# Redesigning a nanobody against butterfly ETS-domain lacking

The target is ETS-domain lacking from Nymphalidae, possibly a single domain of it: MPTQARCDRVPPASCDTWGVDLRALQEDDLPLDPRRWSRLEAGRWVSVRGGRPERFPMNGKALCLMTMDMFRAREPEHGLNIYQDFRRRLGKALALQELLEKLSK

The starting binder is a 118-residue nanobody: QVKLEESGGGLVQAGGSLRLSCAASGRISSIFVMGWFRQTPGKERELVAAIDVGDGDTHYADSVKGRFTISRDNAKSTVYLQMNSLKPEDTAVYYCAAFDRRTLTIYWGPGTQVTVSS

This is the structural model for those sequences.
């Protein structure tokens, strides 16, 4: 097994059971998996991207049900980019989940 | 590939109750979140409630908290919306939605009318 990005000591809480340091995958202080975002975390994410958080009073799981058109209707200028960022983060989290599930058998 | 079918809509007096059902069929193994939206003419669809069908975690719009309850029966692949203490402003077409985590696709039902008379 390659040992790149492994946890060499008692793993910190960010390491998985194989010793992979999940902090190397983080982009910011939000949970890596947007499905785990609280309503407040989702609102901060929207604000950083130039949107109005009161137009998205939802947690991350509820955001999964929002279409591109719903993002654009709520934020005509920024909605497409906000939607695309959500899908990119969700896709990354799902790919990681699938990999970890395969390694655990 | 996923089909959603709502039932339970209708006419009810203010203060009354209705229970909506949404049965999912087809290739549903990767459906992760299901929920209900509602829409009145001339307005955007509004998310009403959502449920993670795996762990049961729920989300409600502020306007329905305490009055509506979303629940699931995974054996029947069905999600319910129990609507209590109904108000005229709850009048809308209610749509079931489901999120497929494999394709990142949202499926929609055809909608069911809920009308609350004063």
């Amino acid at each position: 097994m390659p040992t790149q990005a492994r946890c060499d000591r008692v793993p910190p809480a960010s390491c998985d059971t194989w010793g992979v340091d999940l902090r190397a995958l983080q982009e910011d202080d939000l949970p890596l998996d947007p499905r785990r975002w609280s309503r407040l975390e989702a609102g901060r994410w929207v604000s950083v991207r130039g949107g109005r958080p009161e137009r998205f009073p939802m947690n991350g799981k509820a955001l999964c049900l929002m279409t591109m058109d719903m993002f654009r209707a709520r934020e005509p200028e920024h909605g497409l980019n906000i939607y695309q960022d959500f899908r990119r983060r969700l896709g990354k989290a799902l790919a990681l989940q699938e990999l970890l599930e395969k390694l655990s058998k | 590939q996923v089909k959603l079918e709502e039932s339970g809509g209708g006419l009810v007096q203010a203060g009354g109750s209705l229970r909506l059902s949404c049965a999912a069929s087809g290739r549903i193994s990767s459906i992760f979140v299901m929920g209900w939206f509602r829409q009145t003419p001339g307005k955007e669809r509004e998310l009403v409630a959502a449920i993670d069908v795996g762990d049961g975690d729920t989300h409600y719009a502020d306007s329905v908290k305490g009055r509506f309850t979303i629940s699931r029966d995974n054996a029947k692949s069905t999600v319910y919306l129990q609507m209590n203490s109904l108000k005229p402003e709850d009048t809308a077409v209610y749509y079931c939605a489901a999120f497929d985590r494999r394709t990142l696709t949202i499926y929609w039902g055809p909608g069911t009318q809920v009308t609350v008379s004063s």

The site is mostly helical. Its middle is a hydrophobic patch formed by target A62, C64, L65, M66 and M70, with L90 and L94 on another helix and basic residues including R55, K61, R74 and R87 around it. Both chains are numbered sequentially, without an antibody scheme.

All structures and binding effects here are computed, and none has been measured. Each mutant is made from, and compared with, the best design so far, called the parent.

1. What does F99H do in the binder's CDR3? Predicted binding is improved, and the mutant becomes the parent. F99 rests against target C64 and L90, whereas histidine forms a hydrogen bond to the C64 backbone. That stretch of main chain appears to favor a polar partner.

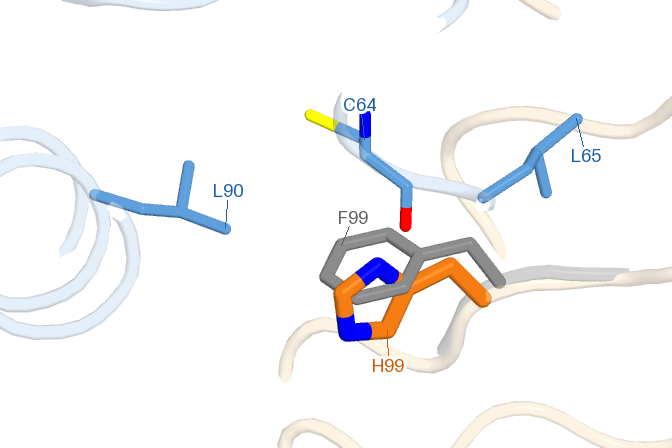
F99H beside target C64, L65 and L90, with the old side chain gray, the new one orange and target residues blue. These views use one predicted model apiece and draw its polar contacts as dashes; the text follows the consensus of the predictions, so the two can differ.

2. How do I28T/I106E fare together? They are predicted to be helpful, and both are carried forward. Position 28, in CDR1, has no lasting target contact before or after. In CDR3, E106 keeps isoleucine's contacts with target L65 and T67 and also reaches M66. Other contacts shift too, and neither change can be credited alone.

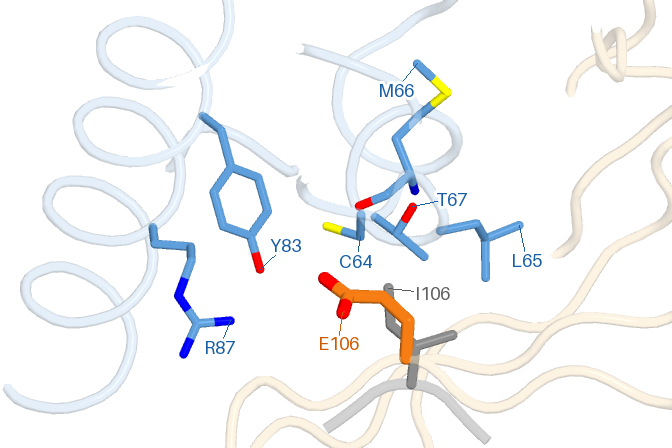
I106E with target L65, M66 and T67.

3. What if H99F now restores the phenylalanine? The mutant is far less likely to bind, by the model, so H99 stays. The ring touches target C64, R87 and L90 but cannot make the backbone hydrogen bond, and binder E106 loses touch with target L65 and M66. Wider nonpolar contact seems a poor substitute for that bond.

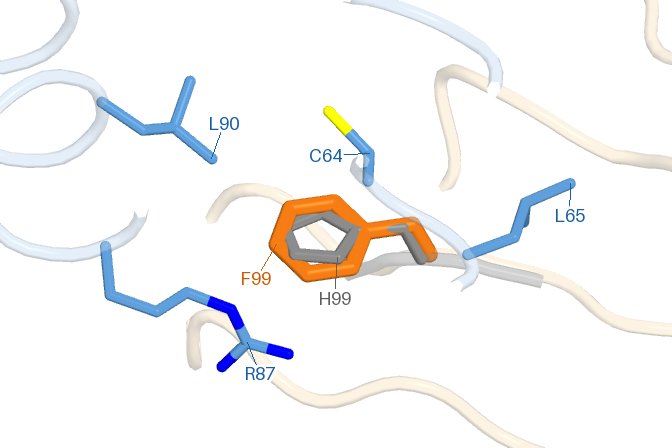
H99F among target C64, L65, R87 and L90.

4. What comes of H59Y in CDR2? Predicted binding is sharply reduced. H59 lies against target M58 and N59; tyrosine keeps M58, trades N59 for A62 and hydrogen-bonds to the P57 backbone. These reasonable-looking contacts do not explain the loss.

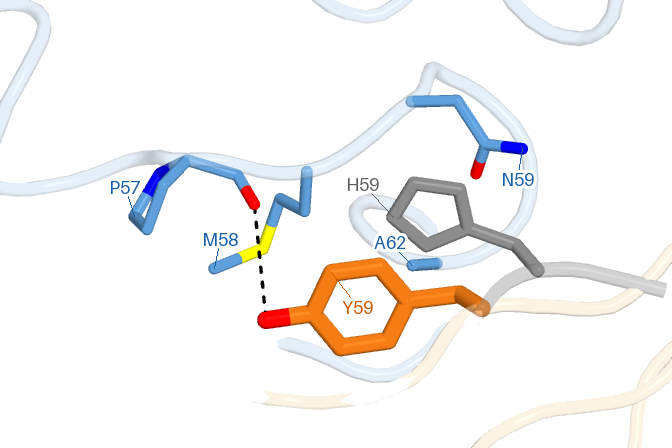
H59Y with target P57, M58, N59 and A62.

5. How does CDR2 respond to D55Y? This mutant is predicted to bind much more weakly. D55 joins binder D52 and D57 in forming salt bridges to target K61. With tyrosine, the model cannot place the nanobody reliably, so the new contacts are unknown, although the lost charge is a plausible cause.

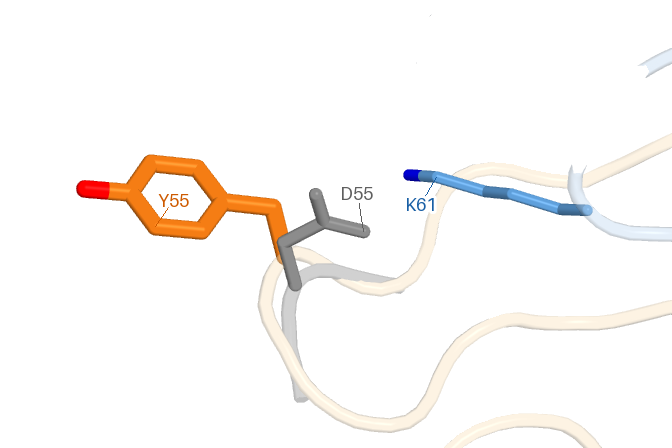
D55Y laid onto the parent's pose near target K61.

6. What happens with A98W in CDR3? It is predicted to be very harmful. Alanine only grazes target L65, and the much larger tryptophan does no more. The contacts offer no explanation, though the bulk might disturb the nanobody's own loop.

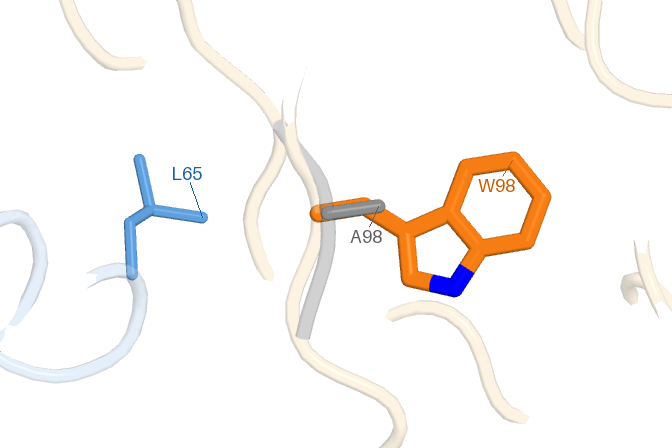
A98W next to target L65.

7. Where does G35K/A50I lead? Predicted binding is greatly reduced, and no dependable model of the complex emerges. In the parent, G35 of CDR1 just brushes target L65, while A50 of CDR2 sits against target A62. Larger side chains may crowd this close approach, but either change could be responsible.

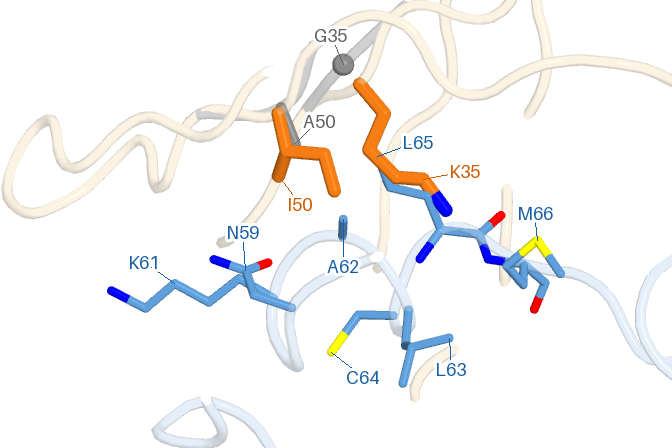
G35K/A50I laid onto the parent's pose near target K61, A62, L65 and M66.

8. What about F32L/V33P in CDR1? The mutant is less likely to bind, by the model. F32 contacts target R35 and C64, while leucine keeps only a faint touch on R35. Proline retains valine's contacts with target K61 and L65 and adds C64. It also restricts the backbone, which could matter, but this mutant does not separate the changes.

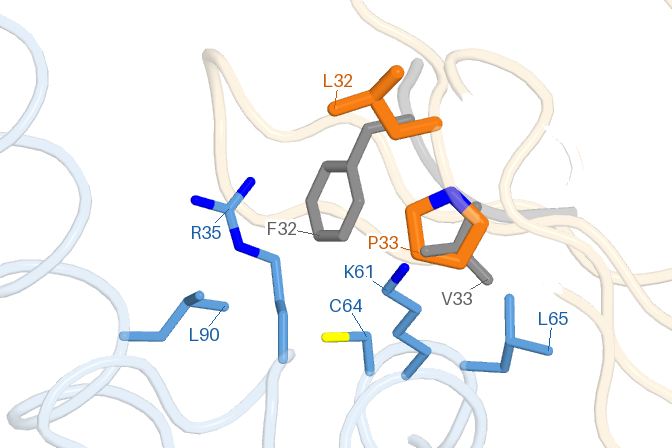
F32L/V33P with target R35, K61, C64 and L65.

9. What is the effect of D57I in CDR2? The model expects much weaker binding. Isoleucine still touches target K61, but the salt bridge is gone and several contacts elsewhere rearrange. As with position 55, the likely lesson is that this lysine favors acidic neighbors.

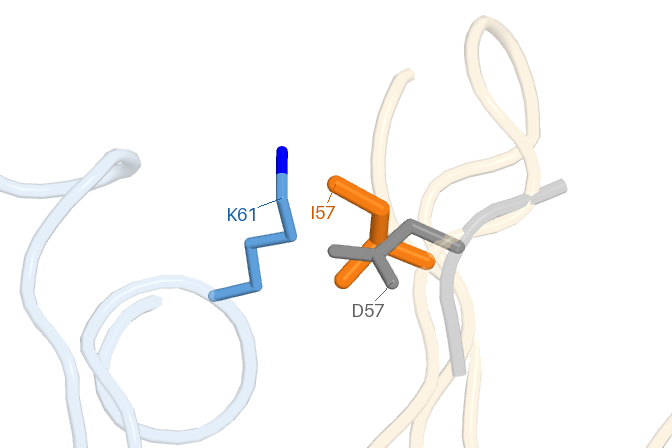
D57I beside target K61.

10. How does G35F turn out? It is predicted to be strongly harmful. The nanobody adopts a different pose, in which position 35 leaves target L65 and meets target A95, L96 and L99. This suggests that the original arrangement has no room for a ring there.

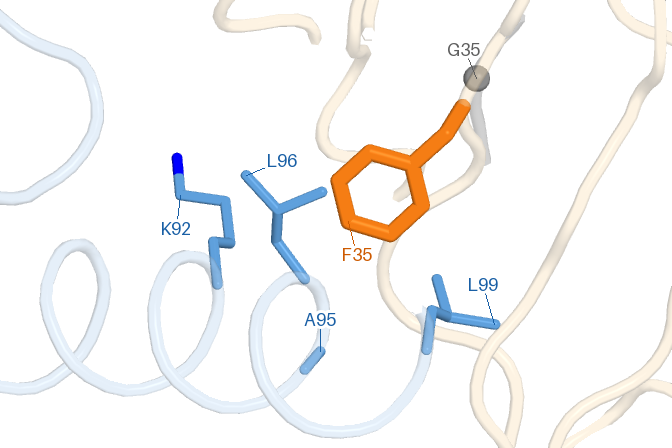
G35F with target K92, A95, L96 and L99, the parent laid onto the mutant's pose.

11. What follows from F32L/E106I? Predicted binding is reduced by a wide margin. Position 32 moves from target R35 and C64 to L94, and position 106 keeps target L65 and T67 but gives up M66. Binder D57 also loses its salt bridge to target K61. The penalty cannot be assigned to one change from this pair.

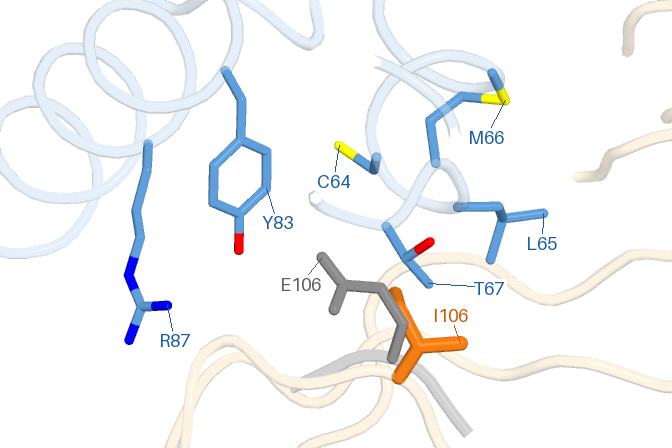
E106I with target L65, M66 and T67.

12. Does E106V make a difference? Predicted binding is essentially unchanged, and the parent stays. Valine contacts target L65 and T67 without reaching M66, so neither glutamate's charge nor its extra reach looks essential.

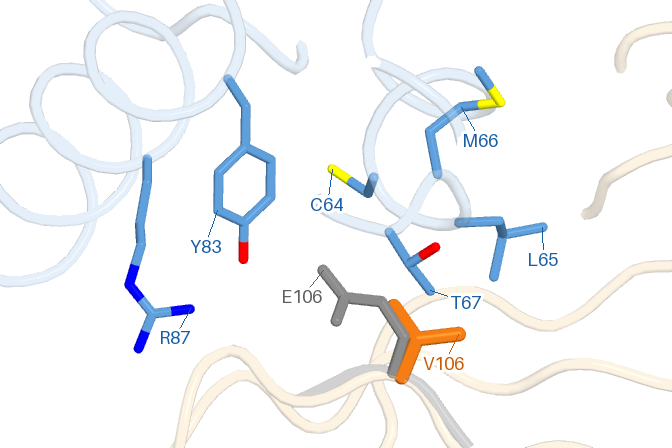
E106V near target L65, M66 and T67.

13. And E106T at the same position? This mutant is predicted to bind more tightly and becomes the parent. Glutamate lies along target L65, M66 and T67; threonine stays against L65 and hydrogen-bonds to the backbone of target C64 and L65. Since the similarly shaped valine brings no gain, the hydroxyl is the probable reason.

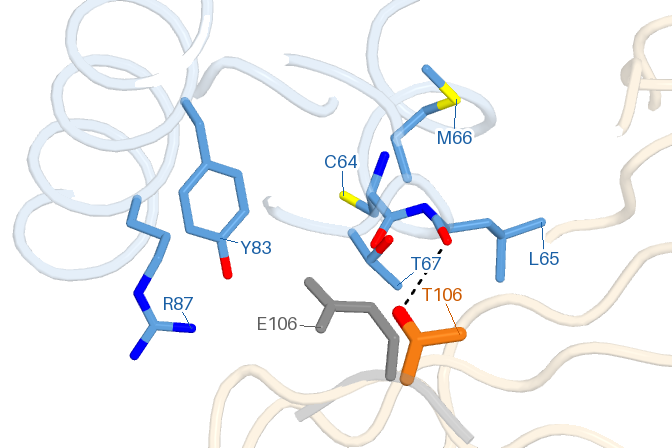
E106T with target C64, L65, M66 and T67.

14. What does F32L do by itself? It is predicted to be harmless, but is not kept. In this parent F32 only skims target R35, and leucine meets target L94 instead. Binder D57 stays against target K61 but loses the salt bridge, hinting that its nearby charge matters more than one exact geometry.

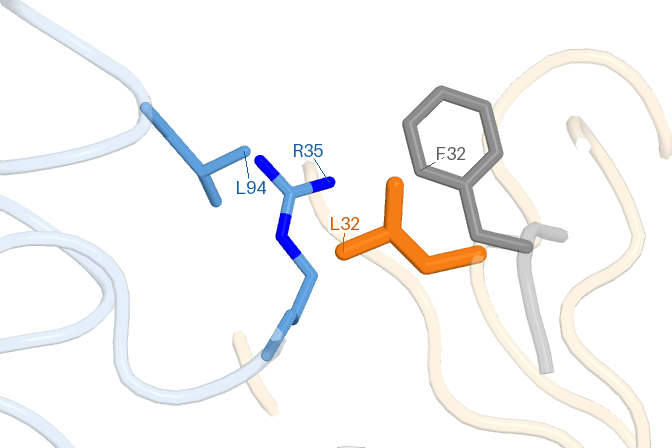
F32L with target R35 and L94.

15. How does the nanobody take G35E? It becomes far less likely to bind, by the model, and cannot be positioned with any certainty. Basic, aromatic and acidic replacements for the glycine near target L65 have all accompanied large losses, which points to size as the shared problem.

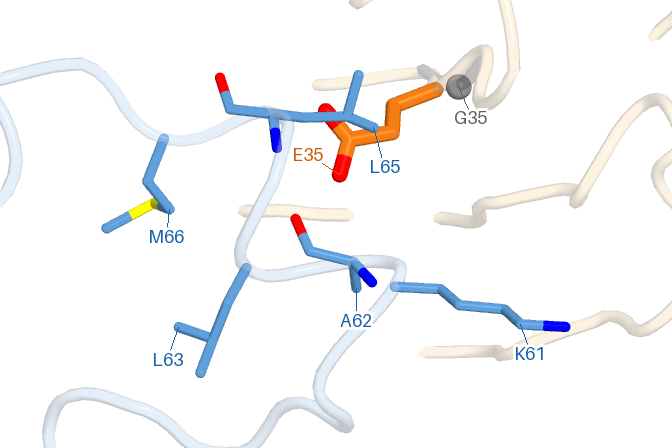
G35E laid onto the parent's pose near target K61, A62, L65 and M66.

16. What results from D52S/H99Q? Predicted binding is much reduced. Serine still touches target K61 but lacks aspartate's salt bridge. Glutamine preserves histidine's hydrogen bond to the target C64 backbone, although binder T106 loses its own bond to that residue. The missing charge is a suspect, but the pair alone cannot establish it.

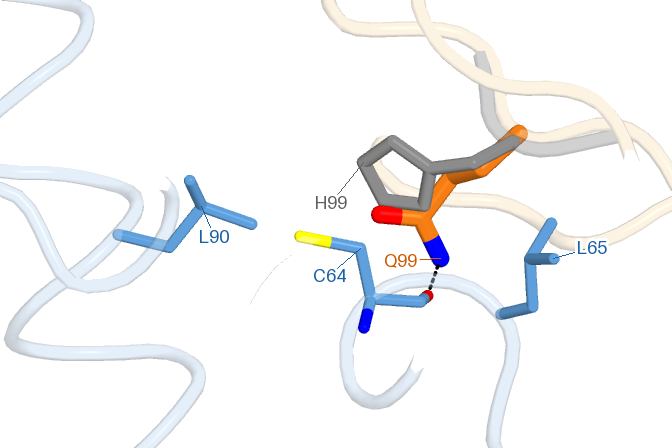
H99Q with target C64, L65 and L90.

17. Does L104F in CDR3 alter the picture? The mutant is about as likely to bind, by the model, and L104 stays. Leucine contacts target R87 and L90, with a backbone hydrogen bond to R87. Phenylalanine drops that bond and lies against target R87, G91 and L94, apparently an even trade.

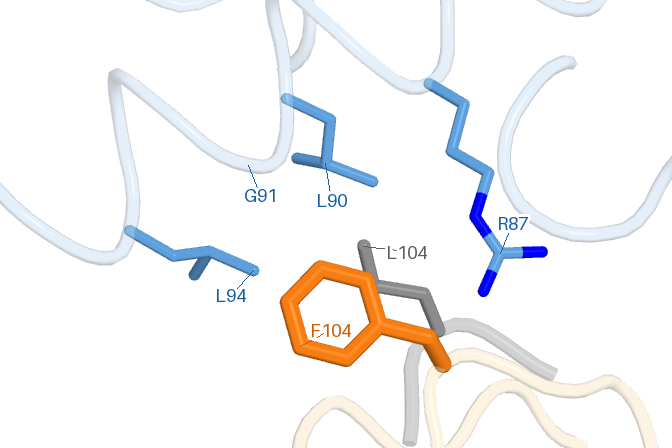
L104F among target R87, L90, G91 and L94.

18. What does V33A bring to CDR1? The change is predicted to be very harmful. Valine fits against target K61 and L65, which alanine scarcely reaches, and binder E44 loses its salt bridge to target R74. Valine's branches probably fill space that steadies the interface.

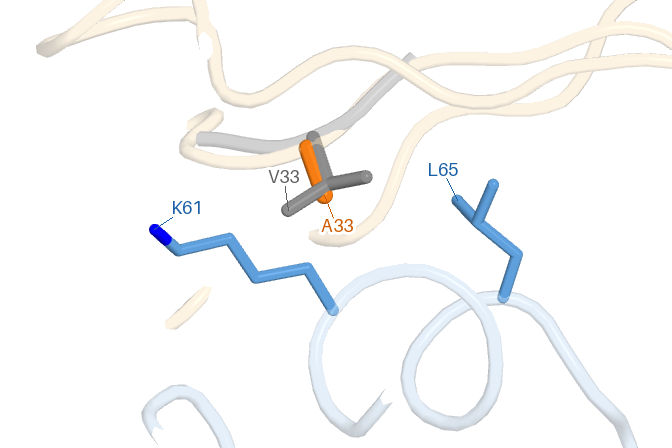
V33A beside target K61 and L65.

19. How does H99Q behave alone? Predicted binding is about unchanged, so H99 is retained. Like histidine, glutamine touches target C64 and hydrogen-bonds to its backbone. Binder T106 again loses its bond to C64, here without evident cost. That makes D52S the likely source of the loss in mutant 16.

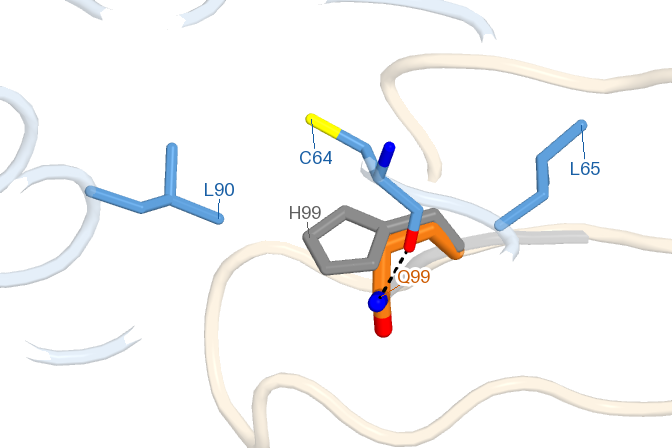
H99Q near target C64, L65 and L90.

The best design is mutant 13, which differs from the start by I28T/F99H/I106T: QVKLEESGGGLVQAGGSLRLSCAASGRTSSIFVMGWFRQTPGKERELVAAIDVGDGDTHYADSVKGRFTISRDNAKSTVYLQMNSLKPEDTAVYYCAAHDRRTLTTYWGPGTQVTVSS

Its interface is confidently modelled, and it is predicted to be far more likely to bind than the starting nanobody.

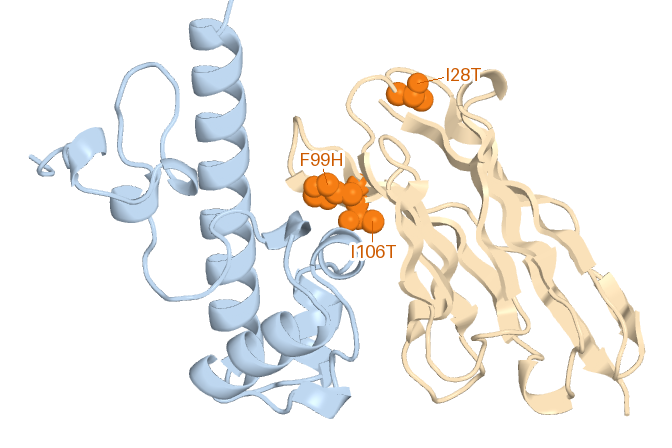
The final complex, with the target pale blue, the binder pale orange and the side chains of I28T/F99H/I106T as orange spheres.

The predictions favor a binder that offers hydrogen bonds to the target backbone at C64 and L65. In CDR3, that means histidine or glutamine at 99 and threonine at 106. Around target K61, they favor keeping the CDR2 aspartates at 52, 55 and 57, with binder V33 fitted against both that lysine and target L65. The framework also takes part, although these positions are untested: binder F37, L47 and W108 cover hydrophobic surface, and E44 pairs with target R55 and R74.

Binder positions 32 and 104 each accept leucine or phenylalanine in the final design, while histidine is preferred to tyrosine at 59. The model argues against phenylalanine at 99, large side chains in place of G35 or A98, trimming V33 to alanine, and removing negative charge beside target K61.